The target was the ribonuclease P protein component from Candidatus Amesbacteria.

Target sequence: MLPRPRRLSRKDFLAAKSHGKSTRTPHFSLLTCSNNLSFSRFSIITSTKLHKSAVVRNRLRRQIYDQLSTISHQPSADIIIIPHHSMLNLPRAEIGPLLNQALSKITPGIS

Starting antibody Fv, numbered sequentially along each chain: VH: QVQLQQSGDDLVKPGASVKLSCKASGYTFTSYYMDWIKQRPGQGLEWIGRIYPKDGSTYYNEIFKGKATLTVDISSSTAYIQLSSLSSEDSAVYFCARDNPDGGAMDYWGQGTSVTVSS VL: DIQMTQSPASLSASVGETVTITCRTSGDLVLEAAWYQQKQGKSPQLLVYNTKNLADGVPSRFSGSGSVTQYTLKISSLQPEDFGNYYCQHYLFEDLTFGGGTKVEIK

In silico complex, binder last:
Amino acid sequence: MLPRPRRLSRKDFLAAKSHGKSTRTPHFSLLTCSNNLSFSRFSIITSTKLHKSAVVRNRLRRQIYDQLSTISHQPSADIIIIPHHSMLNLPRAEIGPLLNQALSKITPGIS
Amino acid sequence: QVQLQQSGDDLVKPGASVKLSCKASGYTFTSYYMDWIKQRPGQGLEWIGRIYPKDGSTYYNEIFKGKATLTVDISSSTAYIQLSSLSSEDSAVYFCARDNPDGGAMDYWGQGTSVTVSS
Amino acid sequence: DIQMTQSPASLSASVGETVTITCRTSGDLVLEAAWYQQKQGKSPQLLVYNTKNLADGVPSRFSGSGSVTQYTLKISSLQPEDFGNYYCQHYLFEDLTFGGGTKVEIK
Repeated sequence: MLPRPRRLSRKDFLAAKSHGKSTRTPHFSLLTCSNNLSFSRFSIITSTKLHKSAVVRNRLRRQIYDQLSTISHQPSADIIIIPHHSMLNLPRAEIGPLLNQALSKITPGIS
Repeated sequence: QVQLQQSGDDLVKPGASVKLSCKASGYTFTSYYMDWIKQRPGQGLEWIGRIYPKDGSTYYNEIFKGKATLTVDISSSTAYIQLSSLSSEDSAVYFCARDNPDGGAMDYWGQGTSVTVSS
Repeated sequence: DIQMTQSPASLSASVGETVTITCRTSGDLVLEAAWYQQKQGKSPQLLVYNTKNLADGVPSRFSGSGSVTQYTLKISSLQPEDFGNYYCQHYLFEDLTFGGGTKVEIK
């Protein structure tokens, strides 16, 4: 489980949203903004549009945070993860590798 | 050199189905989403949904679920939309567009196919 | 659902004027905006992606800006070939939404 200091606050989330860069993958989108930290911070955004059940949405959030906690080298960036509907059906073992592949493509030139 | 060539215009009866095609050339077909967009006469643009040709995964605008079915044939680099249970509200121009995953933008569009549903 | 309000619905301007088209969203979570031009009887063409990046071949008199709930397309020094319809587009999650459109007419 990703520790709380590595999760975005509401203020930092709004800042990343306003001047971040976006990337889409088949299963999720990323919004990234450079930060002045030596580590990445993450937020996961879901709504009833993704799934009507809060239990289902929260299970996916926990799965994503669990996988993020295992990624050792990350860009110094604030990152919003927005799951697509297809991510709900991904095997747990595929979530981590897909996240790692997407994170490895983030360029440091963001601000 | 990127081209999206859509099938010819169609006149169909209410209650029937129609299948429209969009043949892609000039790029790696499996590397981009293909989106479908509806435009009724004198109206704005309505997003129908998208398909990822690499694995056939789809996502639809809620109002088009049950109306539209998106498919691809990778060997011919062709995307399809099937519209079912046609009514006068389905009379429109239908566009295909290549959807760039970086930035979520449709950078190349087909010429459009006009579907007219007549009673 | 994210609702978008594109304004104005229409405008008339002279060649050489600067015009501004605005797209506002009902929520506070929009990732990026894109802008398209559609001339009478033609397919839409991409002008701006990622809110402020010009598509290839688009003249520098077009510019995009904005964030969060308000996005703007500016056309500086309007040319005769610039009249037509303009649409904003954004996405949240997997959904894409187009604005209602703006008709730009030359006086």

All structures and binding effects described here were predicted by computation, and none was measured in a laboratory.

## Mutant 1: heavy-chain 102

Changing heavy-chain aspartate 102 to proline, in CDR-H3, made predicted binding weaker than for the starting design, which remained the baseline. The aspartate had only grazed the target's Thr23. The mutant could not be placed reliably on the target, and so marginal a contact hardly explained the loss.

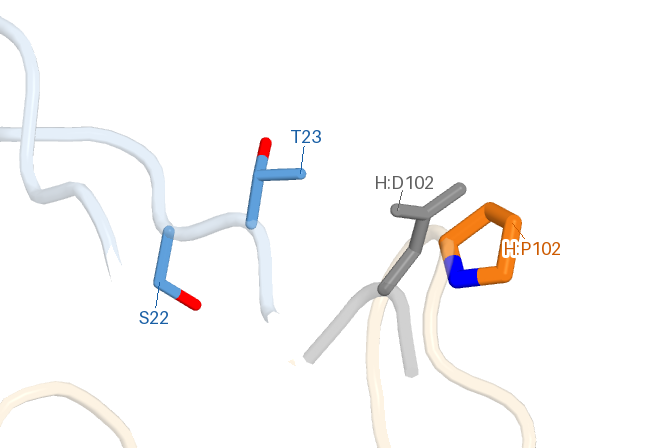
Heavy-chain aspartate 102 to proline, laid onto the earlier pose near Ser22 and Thr23, with the old side chain gray, the new one orange and target residues blue. Only one of the repeated predictions is pictured each time, with dashes for its possible hydrogen bonds; a bond that most other predictions lack is treated as absent in the text.

## Mutant 2: light-chain 94

With light-chain glutamate 94 changed to histidine, in CDR-L3, the design scored far below the baseline and was dropped. The glutamate had packed against target His84 and His85 and hydrogen-bonded to the His85 backbone. No dependable pose emerged with histidine, perhaps because a bulkier, largely neutral ring could not reproduce that fit.

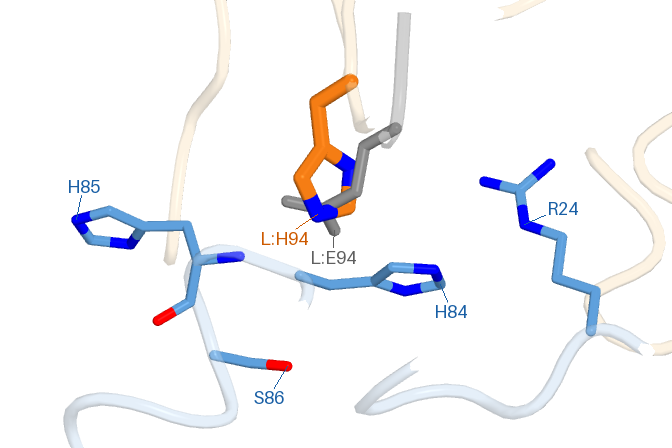
Light-chain glutamate 94 to histidine, with target Arg24, His84, His85 and Ser86.

## Mutant 3: CDR-H1, H3 and L3

Heavy-chain tyrosine 33 to leucine, aspartate 102 to proline and glycine 103 to leucine came with light-chain tyrosine 91 to phenylalanine. Predicted binding was stronger, and all four entered the baseline.

Heavy-chain Tyr33 had brushed target residues 24 to 26 and His84, whereas leucine packed against Pro26, a natural nonpolar partner. Heavy-chain Pro102 skimmed target Arg24, Leu103 made no lasting contact, and the unchanged Pro101 gained packing on target Thr25. Light-chain Phe91 lay against Arg24 as the tyrosine had. No single mutation could be credited, but Pro102, unfavorable alone, was tolerated in this company.

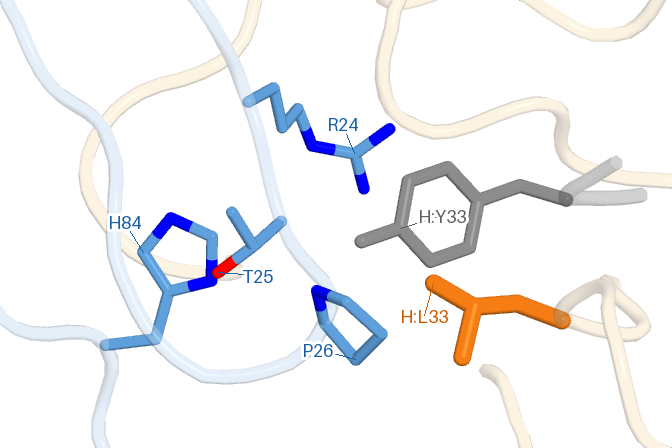
Heavy-chain tyrosine 33 to leucine, with target Arg24, Thr25, Pro26 and His84.

## Mutant 4: CDR-H2, H3 and L3

This mutant combined heavy-chain aspartate 55 to serine and proline 102 to glycine with light-chain phenylalanine 91 to tyrosine and phenylalanine 93 to tyrosine. It scored far below the baseline and was discarded.

The heavy-chain residues had only skimmed target His27 and Arg24. Light-chain Phe91 had packed on Arg24, while Phe93 had packed on Ile82 and made a backbone hydrogen bond to His84. With no credible new pose, the cause stayed uncertain, though a hydroxyl near Ile82 or a looser CDR-H3 could have contributed.

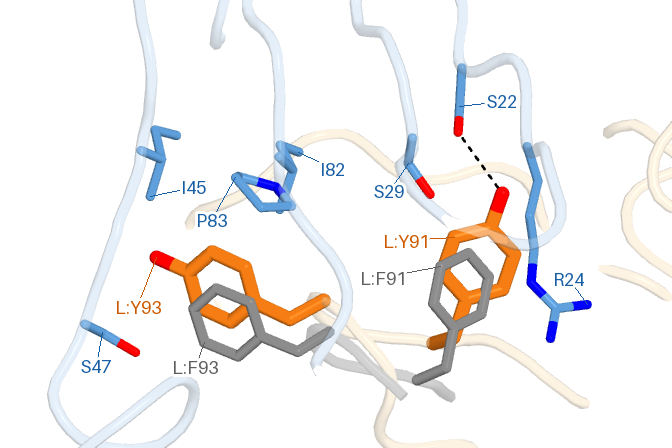
Light-chain phenylalanines 91 and 93 to tyrosine, with target residues including Arg24, Ile45, Ser47 and Ile82.

## Mutant 5: heavy-chain 106

Heavy-chain methionine 106 to leucine made predicted binding much stronger and was carried forward. Neither side chain kept any contact with the target, so the interface offered no explanation. The less flexible leucine may have steadied the base of CDR-H3.

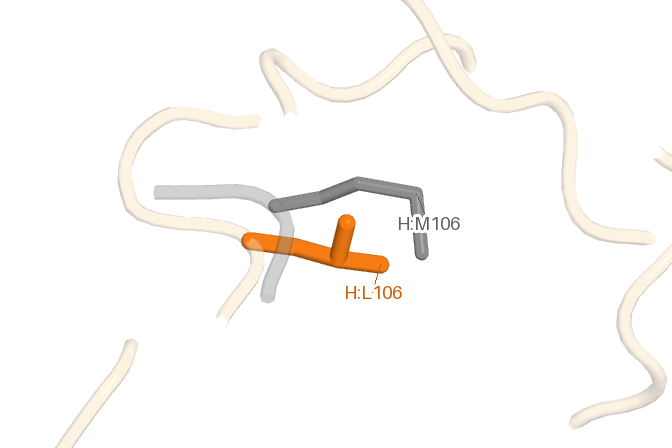
Heavy-chain methionine 106 to leucine, with no target residue close enough to draw.

## Mutant 6: CDR-H2, H3, L1 and L3

Heavy-chain aspartate 55 to serine and proline 102 to serine accompanied light-chain glutamate 32 to proline and leucine 92 to tyrosine. Predicted binding was far weaker, and the baseline stood.

The pose shifted. Light-chain position 32 moved from target Ser22 to Leu31, and Tyr92 hydrogen-bonded to Ser47 and packed on Lys49, which the leucine had scarcely reached. Heavy-chain Ser55 lost touch with His27, while Ser102 brushed target residues 21 to 23. Despite further new contacts, heavy-chain Leu33, Tyr52 and Tyr59 stopped packing on target Pro26, His27 and His85, respectively, a loss that probably outweighed the gains.

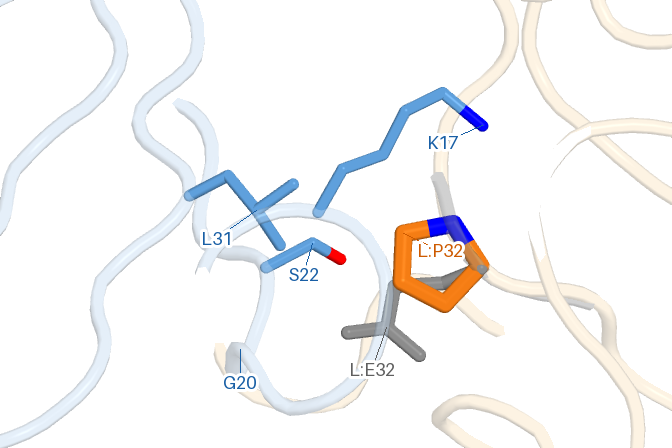
Light-chain glutamate 32 to proline, with the old binder laid onto the new pose beside target Lys17, Gly20, Ser22 and Leu31.

## Mutant 7: light-chain 30

Light-chain valine 30 to alanine, in CDR-L1, scored level with the baseline and was not kept. Valine had made no stable contact, whereas alanine packed on target His19 and Gly20 and formed a backbone-to-backbone hydrogen bond with Lys17. Light-chain Glu32 gained a salt bridge to target Lys21, but light-chain Phe93 left Ile45, so the changes may have cancelled.

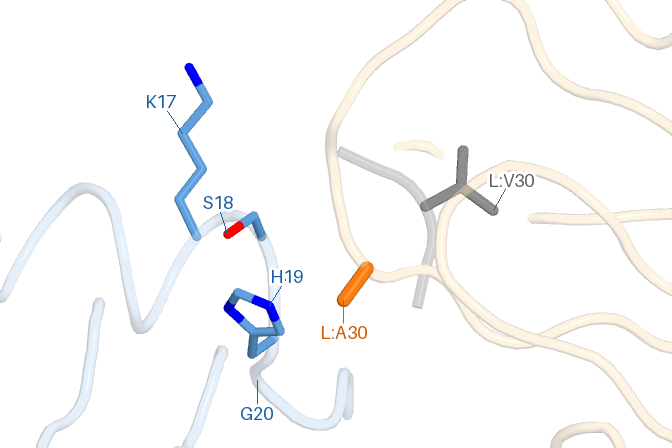
Light-chain valine 30 to alanine, with the old binder laid onto the new pose beside target Lys17, Ser18, His19 and Gly20.

## Mutant 8: CDR-H2 and L1

Heavy-chain serine 57 to leucine, together with light-chain leucine 29 to aspartate and glutamate 32 to leucine, left predicted binding much weaker, and none was retained. Heavy-chain Ser57 had grazed target Ser86, while light-chain Leu29 and Glu32 had packed on Lys17 and Ser22. The mutant found no reliable pose. Reversing the polarity of two CDR-L1 contacts was a plausible cause.

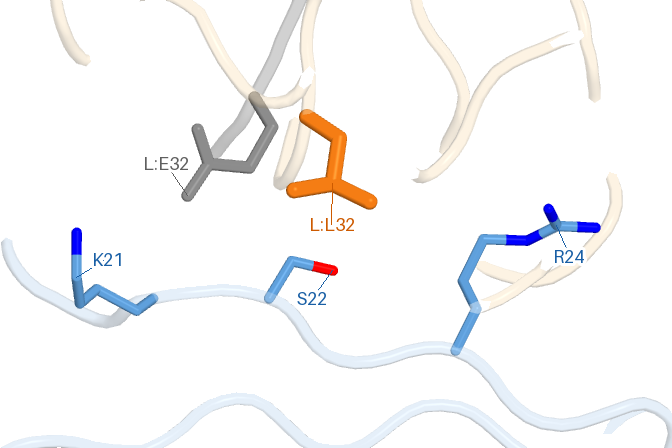
Light-chain glutamate 32 to leucine, laid onto the earlier pose near target Lys21, Ser22 and Arg24.

## Mutant 9: heavy-chain 58

Predicted binding was essentially unchanged by heavy-chain threonine 58 to alanine, so threonine stayed. This CDR-H2 position had no persistent target contact in either form, and new packing of light-chain Leu31 on target Ser22 brought no evident benefit.

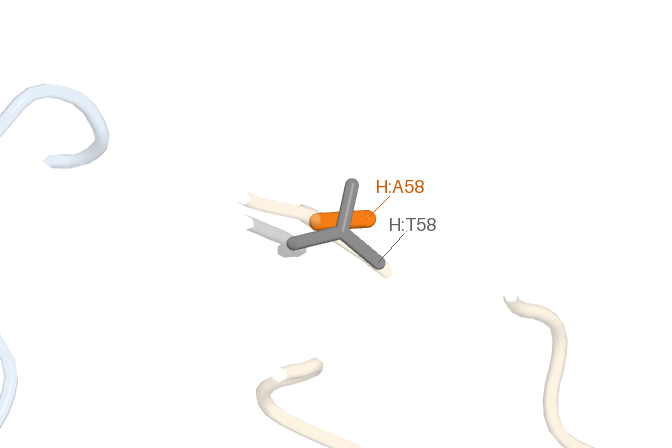
Heavy-chain threonine 58 to alanine, with no target residue within drawing range.

## Mutant 10: CDR-H3, L1 and L3

Heavy-chain aspartate 99 to leucine was combined with light-chain aspartate 28 to threonine, phenylalanine 93 to asparagine and glutamate 94 to proline. The mutant scored far below the baseline and was set aside.

Heavy-chain Asp99 had formed a salt bridge with target Arg24. Light-chain Asp28 had brushed Lys17, Phe93 had covered Ile45 and Ile82, and Glu94 had engaged His84 and His85. No trustworthy pose remained, and with charge pairing, nonpolar packing and hydrogen bonding all disturbed, no one cause could be singled out.

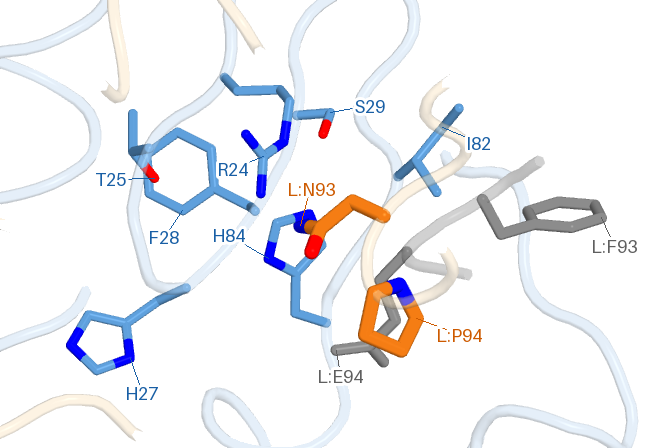
Light-chain phenylalanine 93 to asparagine and glutamate 94 to proline, laid onto the earlier pose near target residues including Arg24, Ile82 and His84.

## Mutant 11: CDR-H1, L1 and L3

Heavy-chain serine 31 to aspartate, with light-chain valine 30 to alanine and leucine 92 to tyrosine, scored above the baseline and replaced it.

Light-chain Ala30 again made the backbone hydrogen bond to target Lys17, this time packing on Ser18. Light-chain Tyr92 gave up the leucine's faint contact with Lys49, and heavy-chain position 31 still had no steady partner. Since Ala30 alone had been neutral, the gain seemed to need at least one of the other mutations. Extra negative charge might have suited this basic target.

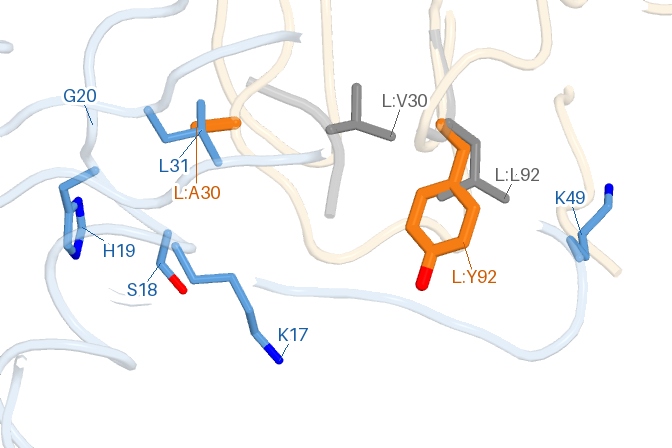
Light-chain valine 30 to alanine and leucine 92 to tyrosine, with target residues including Lys17, Ser18 and Lys49.

## Mutant 12: heavy-chain 99

After heavy-chain aspartate 99 to glutamine, predicted binding was far weaker, so aspartate was kept. Its salt bridge with target Arg24 gave way to a glancing contact, as a neutral amide could not balance the arginine's charge. Heavy-chain Arg50 no longer sat near Arg24, but any relief of repulsion apparently failed to compensate.

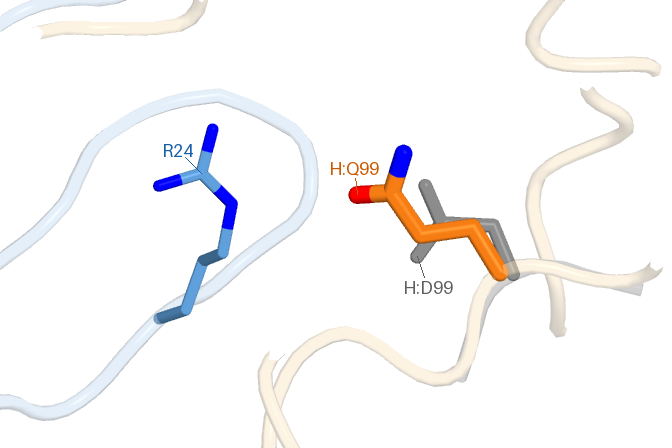
Heavy-chain aspartate 99 to glutamine, with target Arg24.

## Mutant 13: heavy-chain 55

Heavy-chain aspartate 55 to threonine scored about even with the baseline and was not adopted. Both residues just reached target His27, suggesting that the charge mattered little at this edge of CDR-H2.

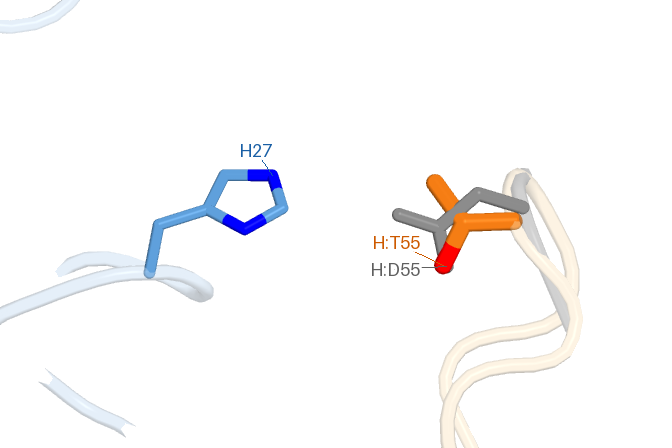
Heavy-chain aspartate 55 to threonine, with target His27.

## Mutant 14: CDR-H2, H3 and L3

Heavy-chain tyrosine 59 to lysine and proline 101 to glutamate joined light-chain phenylalanine 93 to isoleucine and aspartate 95 to glutamate. Predicted binding was much weaker, leaving the baseline in place.

Heavy-chain Glu101 still packed on target residues 24 to 26, and light-chain Glu95 preserved the Lys49 salt bridge. However, heavy-chain Lys59 lost the tyrosine's packing on His85, and light-chain Ile93 reached Ile82 but not Ile45. Light-chain contacts with target Ser18, Ser22 and Leu31 also disappeared, although heavy-chain Asp55 gained a hydrogen bond to His27. Removing two aromatic rings may have loosened the fit.

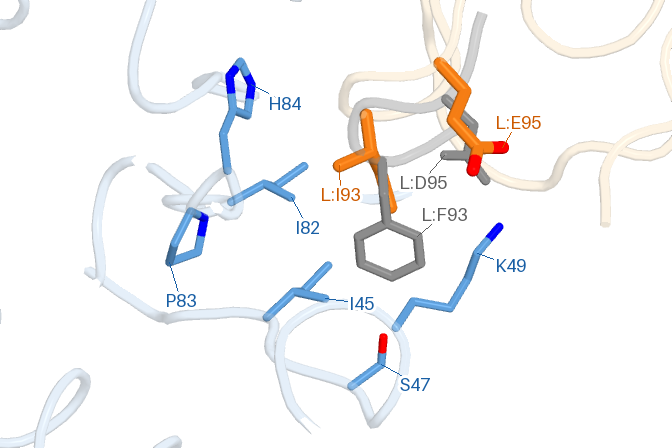
Light-chain phenylalanine 93 to isoleucine and aspartate 95 to glutamate, with target residues including Ile45, Lys49 and Ile82.

## Mutant 15: heavy-chain 101

Changing heavy-chain proline 101 to tryptophan left predicted binding much the same, and proline stayed. Both packed along target Arg24, Thr25 and Pro26, so the site seemed to accommodate bulk without rewarding it.

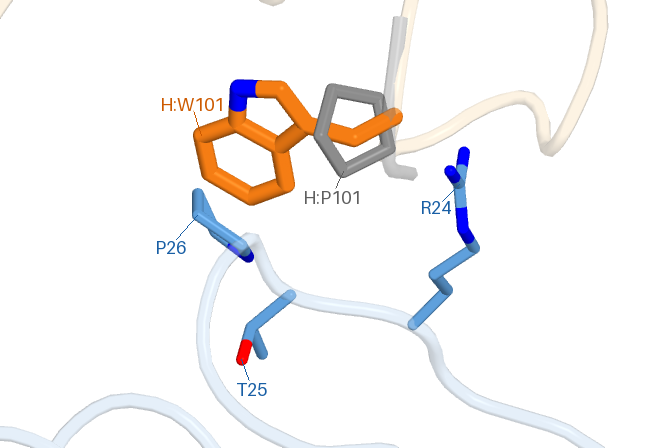
Heavy-chain proline 101 to tryptophan, with target Arg24, Thr25 and Pro26.

## Mutant 16: CDR-H1, H2 and L3

Heavy-chain leucine 33 to isoleucine and arginine 50 to isoleucine, with light-chain phenylalanine 91 to arginine, scored far below the baseline and were not retained.

Heavy-chain Ile33 still packed on target Pro26, and heavy-chain Tyr52 gained hydrogen bonds to Ser86 and the Pro26 backbone. Heavy-chain Ile50 removed one positive charge from beside target Arg24, but light-chain Arg91 pressed another against it. The salt bridge from heavy-chain Asp99 was lost, probably the costliest change given mutant 12.

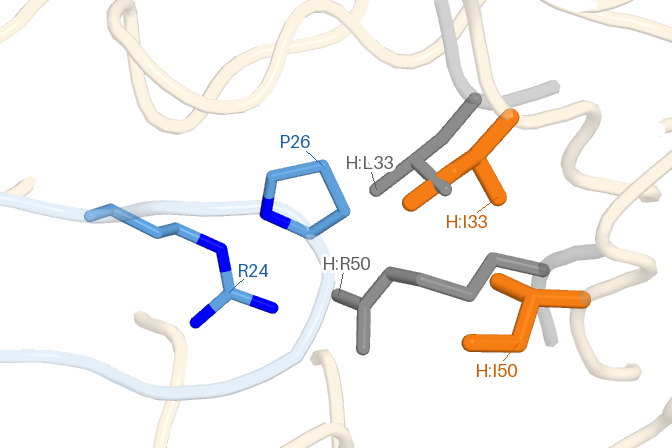
Heavy-chain leucine 33 and arginine 50 to isoleucine, with target Arg24 and Pro26.

## The resulting design

Mutant 11 was the best overall, scoring far above the start with a confidently modelled interface. It carried heavy-chain Asp31, Leu33, Pro102, Leu103 and Leu106, and light-chain Ala30, Phe91 and Tyr92.

Final sequence: VH: QVQLQQSGDDLVKPGASVKLSCKASGYTFTDYLMDWIKQRPGQGLEWIGRIYPKDGSTYYNEIFKGKATLTVDISSSTAYIQLSSLSSEDSAVYFCARDNPPLGALDYWGQGTSVTVSS VL: DIQMTQSPASLSASVGETVTITCRTSGDLALEAAWYQQKQGKSPQLLVYNTKNLADGVPSRFSGSGSVTQYTLKISSLQPEDFGNYYCQHFYFEDLTFGGGTKVEIK

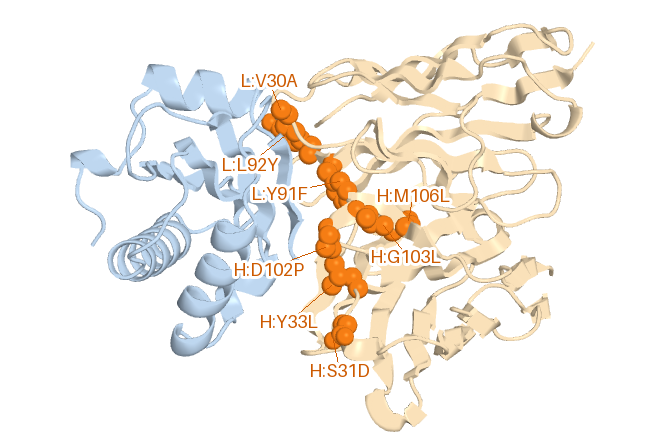
The whole final complex, with the target pale blue, the binder pale orange and side chains differing from the start as orange spheres.

## What the target wanted

The predictions favored an acid at heavy-chain 99 for target Arg24 and glutamate at light-chain 94 against His84 and His85, both supported by single mutations. They also favored leucine at heavy-chain 106, away from the interface.

With less direct evidence, they favored aromatic rings at light-chain 91 against Arg24, light-chain 93 over Ile45 and Ile82, and heavy-chain 52 and 59 against Pro26, His27 and His85. Nonpolar residues suited heavy-chain 33 on Pro26 and light-chain 29 and 31 along target Lys17 and Leu31. Light-chain acids at 28 and 95 paired with Lys17 and Lys49, while small light-chain Ala30 lay against the target helix. Heavy-chain 55, 58 and 101 tolerated the single changes tried.

The predictions argued against neutralizing heavy-chain Asp99, replacing light-chain Glu94, putting positive charge at light-chain 91, or trading the established aromatic packing for new contacts elsewhere.